Mutating a minibinder against thioredoxin-dependent peroxiredoxin

The target was thioredoxin-dependent peroxiredoxin, with the sequence: MPVQVGDLAPDFTLTSQTGESVSLKDFRGNKAVVLYFYPKDDTPGCTAEACAFRDSYTIFQETGAEVIGVSADSPDEHQKFVGKYNLPFTLLSDKGNQVRKLYGVPATLWILPGRVTYVIDNQGVVRHIFDSMLDFKGHVDEALKTLRSMSAV

The binder started as: DEEFLSEREVERAFQRMLREFFREARRIFEEEDPEERARRIARLQYRFLRRLRRMFRDGKISLEVYIRALFVFLDFWEIFLEAMEERERERQ

Backbone model:
Amino acid sequence: MPVQVGDLAPDFTLTSQTGESVSLKDFRGNKAVVLYFYPKDDTPGCTAEACAFRDSYTIFQETGAEVIGVSADSPDEHQKFVGKYNLPFTLLSDKGNQVRKLYGVPATLWILPGRVTYVIDNQGVVRHIFDSMLDFKGHVDEALKTLRSMSAV
Amino acid sequence: DEEFLSEREVERAFQRMLREFFREARRIFEEEDPEERARRIARLQYRFLRRLRRMFRDGKISLEVYIRALFVFLDFWEIFLEAMEERERERQ
Repeated sequence: MPVQVGDLAPDFTLTSQTGESVSLKDFRGNKAVVLYFYPKDDTPGCTAEACAFRDSYTIFQETGAEVIGVSADSPDEHQKFVGKYNLPFTLLSDKGNQVRKLYGVPATLWILPGRVTYVIDNQGVVRHIFDSMLDFKGHVDEALKTLRSMSAV
Repeated sequence: DEEFLSEREVERAFQRMLREFFREARRIFEEEDPEERARRIARLQYRFLRRLRRMFRDGKISLEVYIRALFVFLDFWEIFLEAMEERERERQ
């Protein structure tokens, strides 16, 4: 059952690069969350995507959103990736791709995990889903566009 | 304007190319002779990269899209190698 726009985002608890346990539900009533799934730390495409999120991070903060990246890499691998590229946001370790599977993020041939971003509002509701393997900046731009539309009352 | 593929068309074509590449790469890694394996992988990589370069040269994709596609190929090549190394360790 893949997650769709309008759903309450499924909760999970994963370990961050600092060893801290982070639960998605902790942001409900507090912050919007830009939750992005990416294939692997410190590979060229994934690095380009992470740096694009980093370069816009101040804007995400100004809109009241937290940026969270998810891959199957260990907390230690995440810590190295964060340090190497000065990433200012949280990376969560989805050992065995359990949360990716829960969200229904597609995988092609047992080894090709998808690249997908979910924009989750401060009530925990999924407002936008962006699925693109090649458009690294599109993940950032679509999230910002969605966050801005959410603040228009 | 007349020769560029749409973003959706590029994504679909590239995903197909990746699936074809990694399906064959997996078969090649079943080869026990390291020299034959290396030769077959190199040939497969040349075919993939030449096809991608031709798409750029023929005006089907921009330089920016070509570079992004190379980056994504490298993402998955790294994942593939780690999977093959793990498989070898488990056989011991």

All structures and outcomes here are computed predictions, and none has been checked by experiment.

The first variant combined F14→W, A69→Q and I79→V. In the binder, F14 lay against the target's M133 and L134, A69 grazed L134, and I79 met P39, K40 and P113. The variant underperformed the starting design in silico. W14 and Q69 both touched L134, but position 14 lost M133, and V79 traded the two prolines for L112. The binder's E11 also slipped off M133 and L134, so the larger side chains may have crowded this stretch.

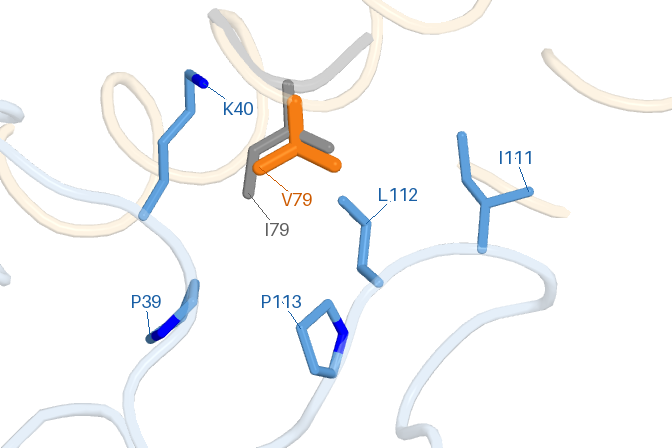
I79→V beside target P39, K40, I111, L112 and P113, with the old side chain gray, the new one orange and the target's residues blue. Here and below, any dashes link polar atoms that lie close in one sampled model; some don't hold up in repeat predictions, and the text doesn't count them.

Next came V10→T, F14→V, F22→L and F71→Q. V10 had skimmed the target's L134, F14 covered M133 and L134, F22 rested on L112, and F71 spanned P44, G45 and F136. The combination was computed to be unfavorable. Although L22 added L109, T10 made no lasting contact, V14 lost M133 and Q71 lost G45. Smaller or more polar side chains probably covered these nonpolar surfaces less well.

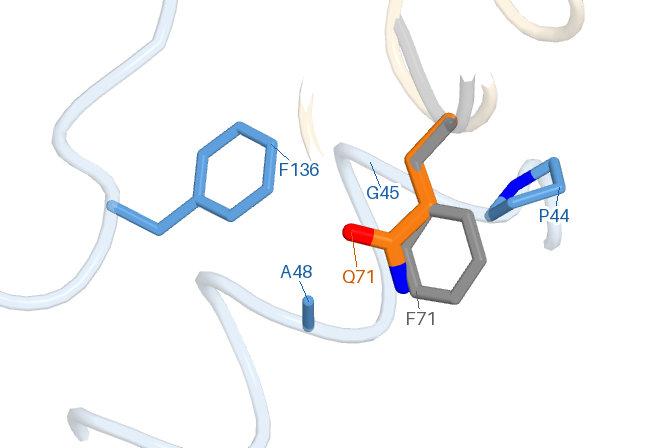
F71→Q near target P44, G45, A48 and F136.

F22→N and F71→M altered the contacts with target L112 and with P44, G45 and F136, respectively. They came with R68→Y, at an arginine that hydrogen-bonded to the backbone of L134, paired with D135 and leaned on F136. This set was predicted to be very harmful. N22 moved to L109 and W110, bonding to the latter's backbone, M71 lost G45, and Y68 kept only F136. Losing the arginine's polar links was a plausible cost, though it was not isolated.

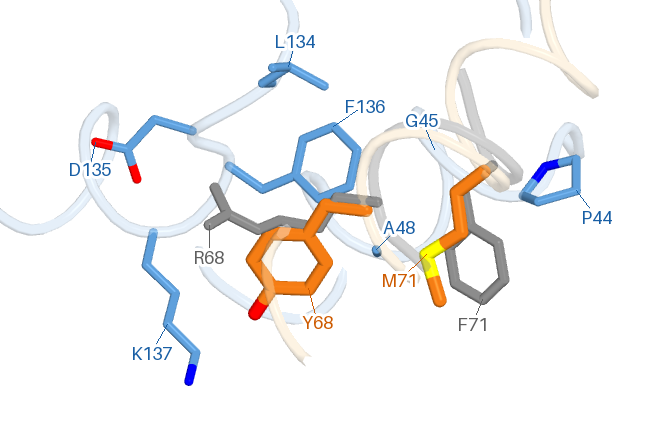
F71→M and R68→Y near target P44, G45, L134, D135 and F136.

Another variant joined R68→E, at the same arginine, to V72→I and F76→W. V72 sat against the target's M133, L134 and F136, and F76 against P39, L112, P113 and M133. It underperformed by a wide margin in silico. I72 kept the valine's partners, W76 exchanged P113 for T108, and E68 touched only F136. Glutamate cannot donate arginine's hydrogen bond, and its charge would be expected to repel D135.

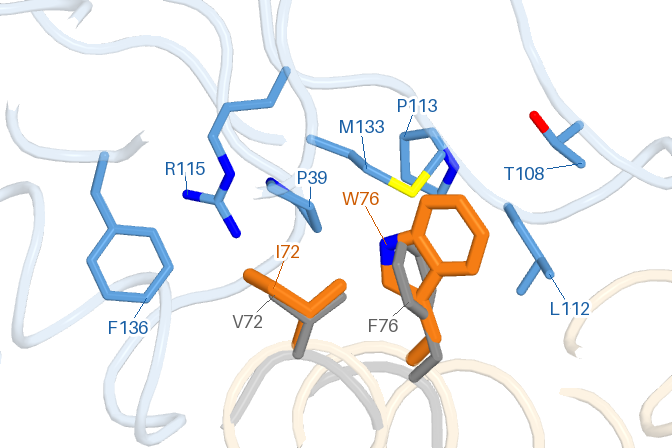
F76→W and V72→I among target P39, T108, L112, P113, M133 and F136.

E7→I, E11→N and Q15→M all fell on the binder's first helix. E7 lay near the target's like-charged D135, E11 hydrogen-bonded to S132 and the backbone of M133 and L134, and Q15 brushed T108. The computed effect was unfavorable. I7 touched D135 and M15 reached M133, while N11 kept the backbone bonds but lost S132. The binder's F14 and L18 also left M133. These losses apparently outweighed any relief of charge repulsion.

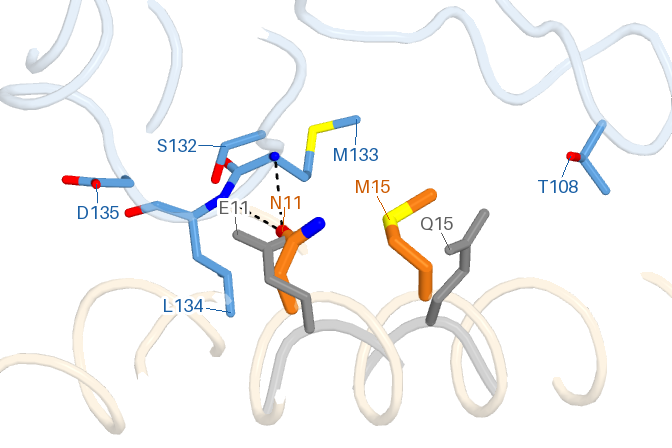
E11→N and Q15→M beside target T108, S132, M133, L134 and D135.

The next variant carried R26→H, R50→Q, A69→M and I79→V. R26 and A69 only grazed the target's W110 and L134, respectively, R50 had no lasting partner, and I79 met P39, K40 and P113. Together the mutations were predicted to be helpful, and all four passed into the new running best. H26 settled against W110 and M69 against L134, while V79 kept P39 and K40 and Q50 made no lasting contact. Firmer packing on those two hydrophobic residues was a likely source of the gain.

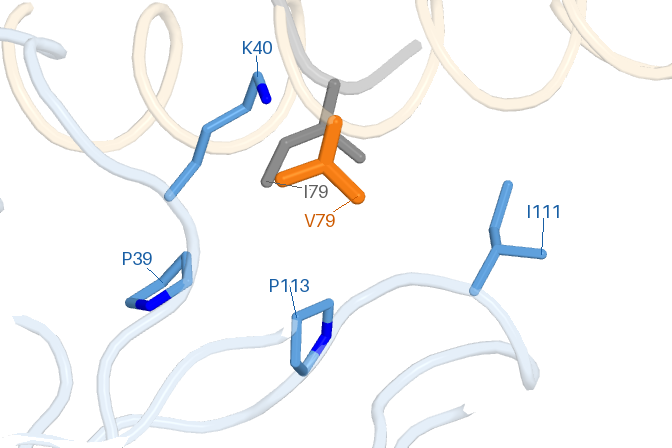
I79→V beside target P39, K40, I111 and P113.

On that background came H26→L, V72→W, D75→Q and F76→Y. H26 touched the target's W110, and V72 and F76 shared M133 among other nonpolar partners. D75 hydrogen-bonded to T43 and the backbone of G45 and C46, and formed a salt bridge with R115. The result was computed to be strongly unfavorable. The binder could not be placed reliably, so no new contacts could be read. Lost charge at 75 and added bulk at 72 were both plausible causes.

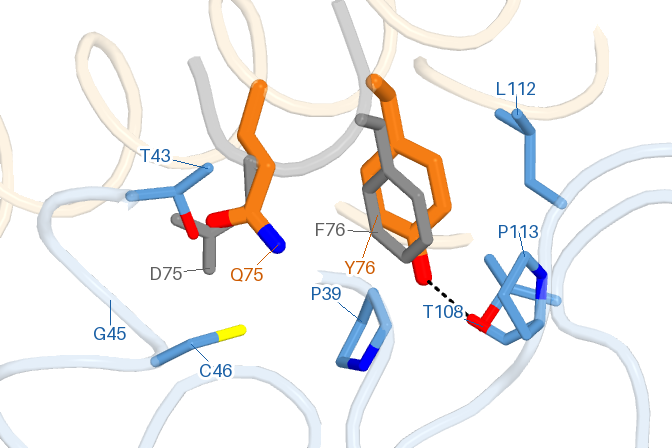
D75→Q and F76→Y with target P39, T43, G45, C46, L112 and P113.

E11→D, F14→L, F22→S and E82→K followed. E11 bonded to the target's S132 and the adjoining backbone, F14 touched L134, F22 touched L112, and E82 paired with K40. This variant greatly underperformed the running best in silico. L14 held on to L134, but D11 lost the hydrogen bonds, probably for lack of reach. S22 swapped nonpolar contact for a bond to the backbone of I111. K82 found the target's E77, at the price of facing the equally positive K40.

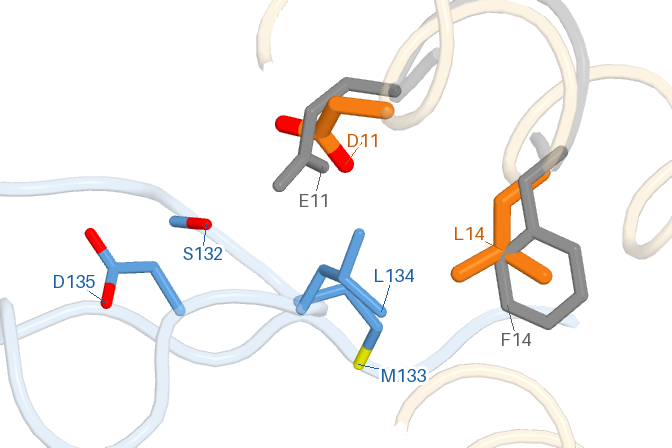
E11→D and F14→L beside target S132, M133, L134 and D135.

R23→F and H26→R changed residues resting on the target's L109 and W110, and D75→T replaced the aspartate linking T43, G45, C46 and R115. The trio was predicted to be harmful. F23 had no lasting partner, while R26 still met W110. T75 touched P39 and preserved the bonds to T43 and G45, but lost C46 and R115. A neutral hydroxyl could evidently do only part of the carboxylate's job.

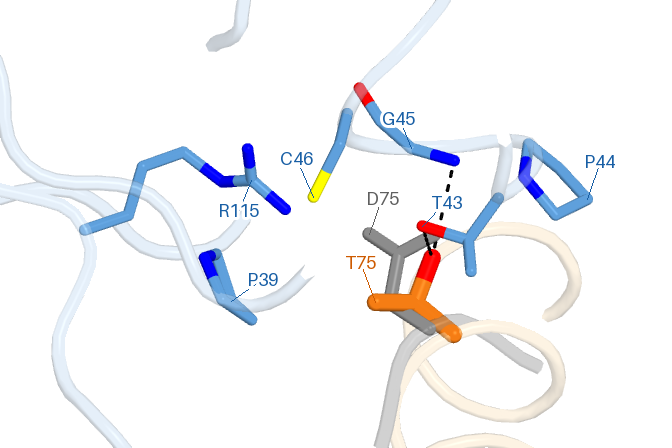
D75→T beside target P39, T43, G45, C46 and R115.

F71→G, L74→A and E82→D each shortened a side chain on the third helix. F71 had covered the target's P44, G45 and F136, L74 touched P44, and E82 paired with K40. The outcome was computed to be unfavorable. A74 and D82 retained those contacts, whereas G71 lost F136 and scarcely met the others. Glycine probably left this surface uncovered, and it also tends to destabilize helices.

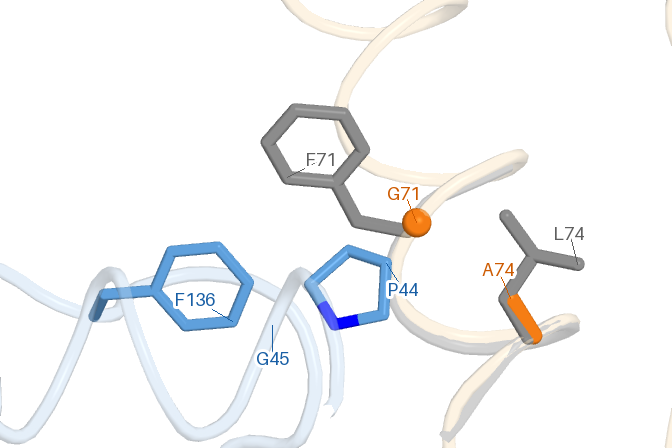
F71→G and L74→A near target P44, G45 and F136.

Then F14→L, R68→A and D75→E were tried together. F14 touched the target's L134, R68 engaged L134, D135 and F136, and D75 held its network from T43 to R115. In silico, the variant underperformed. L14 added M133, but A68 kept only F136. E75 maintained the links to T43, C46 and R115 yet lost G45, suggesting that length mattered there as well as charge, though the missing arginine could equally explain the result.

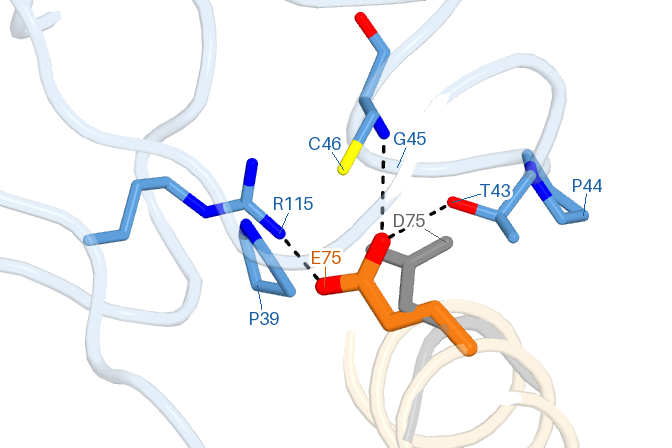
D75→E beside target T43, P44, G45, C46 and R115.

R68→F was combined with L74→F and F76→V. Besides the arginine's links to target L134, D135 and F136, this involved L74's contact with P44 and F76's with P39, L112, P113 and M133. The prediction was that it would be severely harmful. F74 still met P44, but F68 retained only F136 and V76 only L112. Valine seemed too short to span its pocket, and the polar links at 68 were gone again.

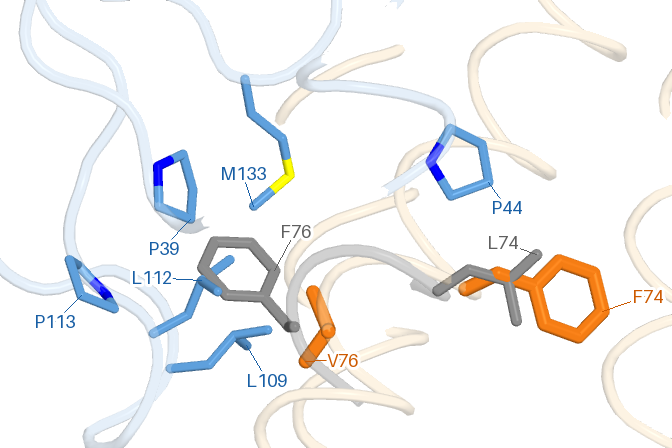
F76→V and L74→F among target P39, P44, L112, P113 and M133.

F71→M, V72→A and F76→L came next. F71 lay over the target's P44, G45 and F136, V72 against M133, L134 and F136, and F76 between P39, L112, P113 and M133. This variant outperformed the running best in silico and replaced it, carrying all three mutations forward. M71 kept the ring's partners, A72 touched only M133, and L76 lost only P113. The contacts did not explain the gain, though slimmer side chains may have let the helix sit more comfortably. The earlier poor result with F71→M thus probably reflected its companions or its surroundings.

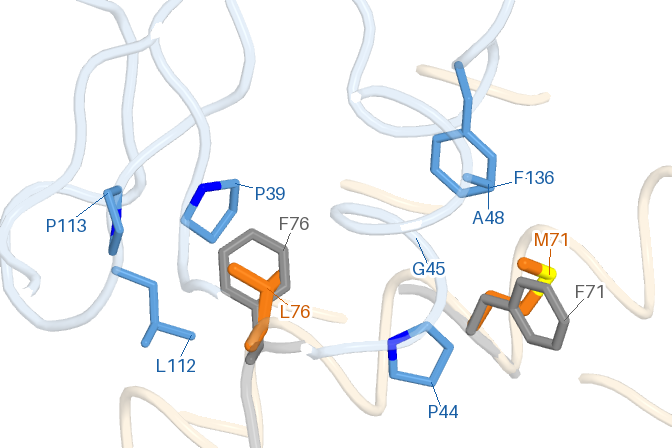
F76→L and F71→M among target P39, P44, G45, L112, P113 and F136.

That design received F22→V, D75→T, L76→I and E78→S. F22 touched the target's I111 and L112, D75 bonded to T43, G45, C46 and R115, L76 met P39, L112 and M133, and E78 lay against T43. These mutations were computed to be unfavorable. V22 shifted to L109 and W110, I76 lost P39, and S78 moved to K40. T75 once more gave up C46 and R115, a recurring loss that made it a likely contributor.

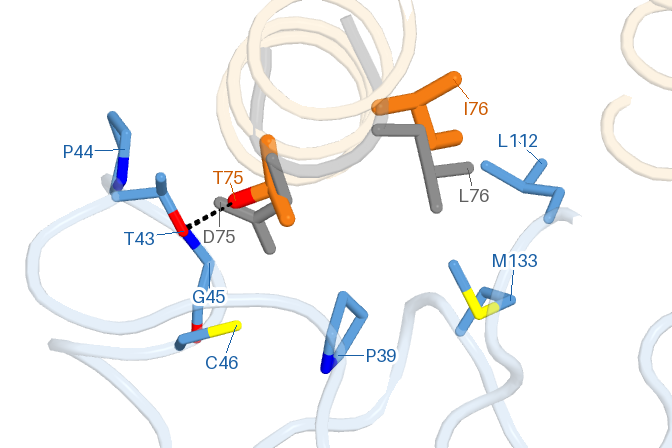
D75→T and L76→I beside target P39, T43, G45, C46, L112 and M133.

Another variant combined E11→Q, L18→E, R68→M and D75→L. L18 had no lasting contact, but the others all made hydrogen bonds: E11 to the target's S132 and M133, R68 to L134, and D75 to T43, G45 and C46, alongside its R115 salt bridge. The variant was predicted to be highly harmful, and no trustworthy arrangement of the complex emerged. Methionine and leucine cannot replace those bonds, so several anchors had probably been removed at once.

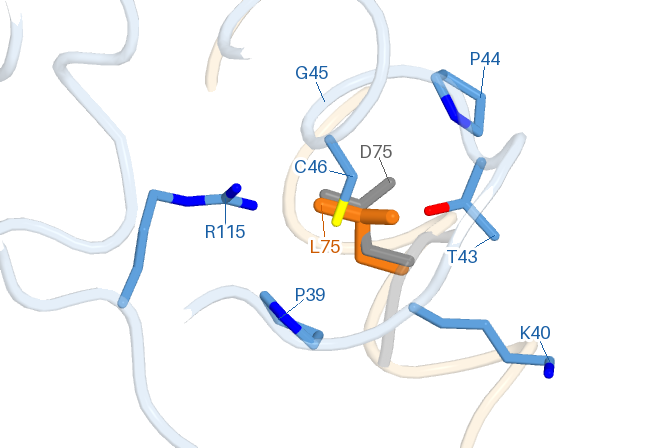
D75→L, with the variant laid onto the earlier design's pose, near target T43, G45, C46 and R115.

R23→L, E78→L and E82→D were also made together. R23 by now had no lasting partner, E78 touched the target's T43, and E82 paired with K40 while lying near the like-charged E77. They were predicted to be harmless but of no clear benefit, and the running best stood. L23 reached L109, L78 added K40, and D82 kept the salt bridge, while the binder's L76 lost L112. These positions appeared tolerant, or small gains and losses cancelled.

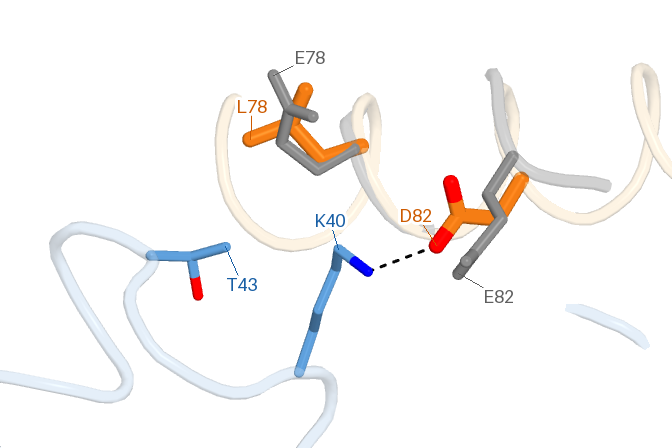
E78→L and E82→D beside target K40 and T43.

The best design overall, computed to be more favorable than the start and with a confidently modelled interface, carried R26→H, R50→Q, A69→M, F71→M, V72→A, F76→L and I79→V.

Its sequence was: DEEFLSEREVERAFQRMLREFFREAHRIFEEEDPEERARRIARLQYRFLQRLRRMFRDGKISLEVYIRMLMAFLDLWEVFLEAMEERERERQ

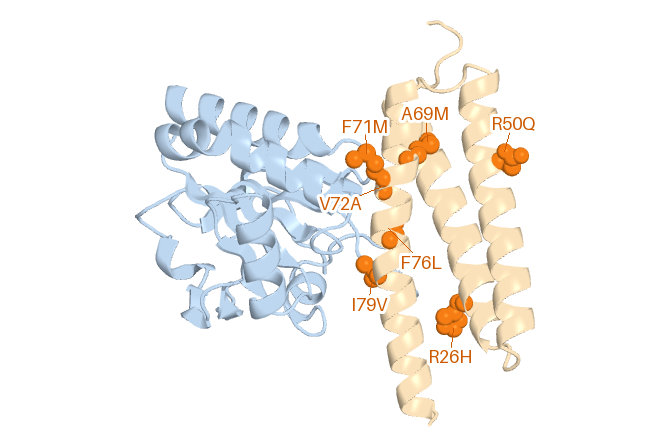
The final complex, with the target pale blue, the binder pale orange and side chains that differ from the start as orange spheres.

The predictions favored a binder with three polar anchors: aspartate at 75 for the target's T43, G45, C46 and R115, arginine at 68 for the backbone of L134, and glutamate at 11 for S132 and the backbone of M133. Every variant that replaced one underperformed, although always in company with other mutations. The arginine's salt bridge to D135 seemed dispensable, since the final design lacked it.

Around these anchors, the predictions favored nonpolar side chains of moderate size on the third helix: methionine at 71 over the target's P44, G45 and F136, methionine at 69 on L134, alanine at 72 on M133, leucine at 76 between P39, L112 and M133, and valine at 79 by P39 and K40. On the first helix they favored phenylalanines at 14 and 22 for L134 and L112, with histidine at 26 against W110. Either acid served at 82, opposite K40. The changes to avoid, judging from the combinations computed, were loss of an anchor, tryptophan at 72 or 76, glycine at 71, valine at 76, small polar residues at 22, and a positive charge facing K40.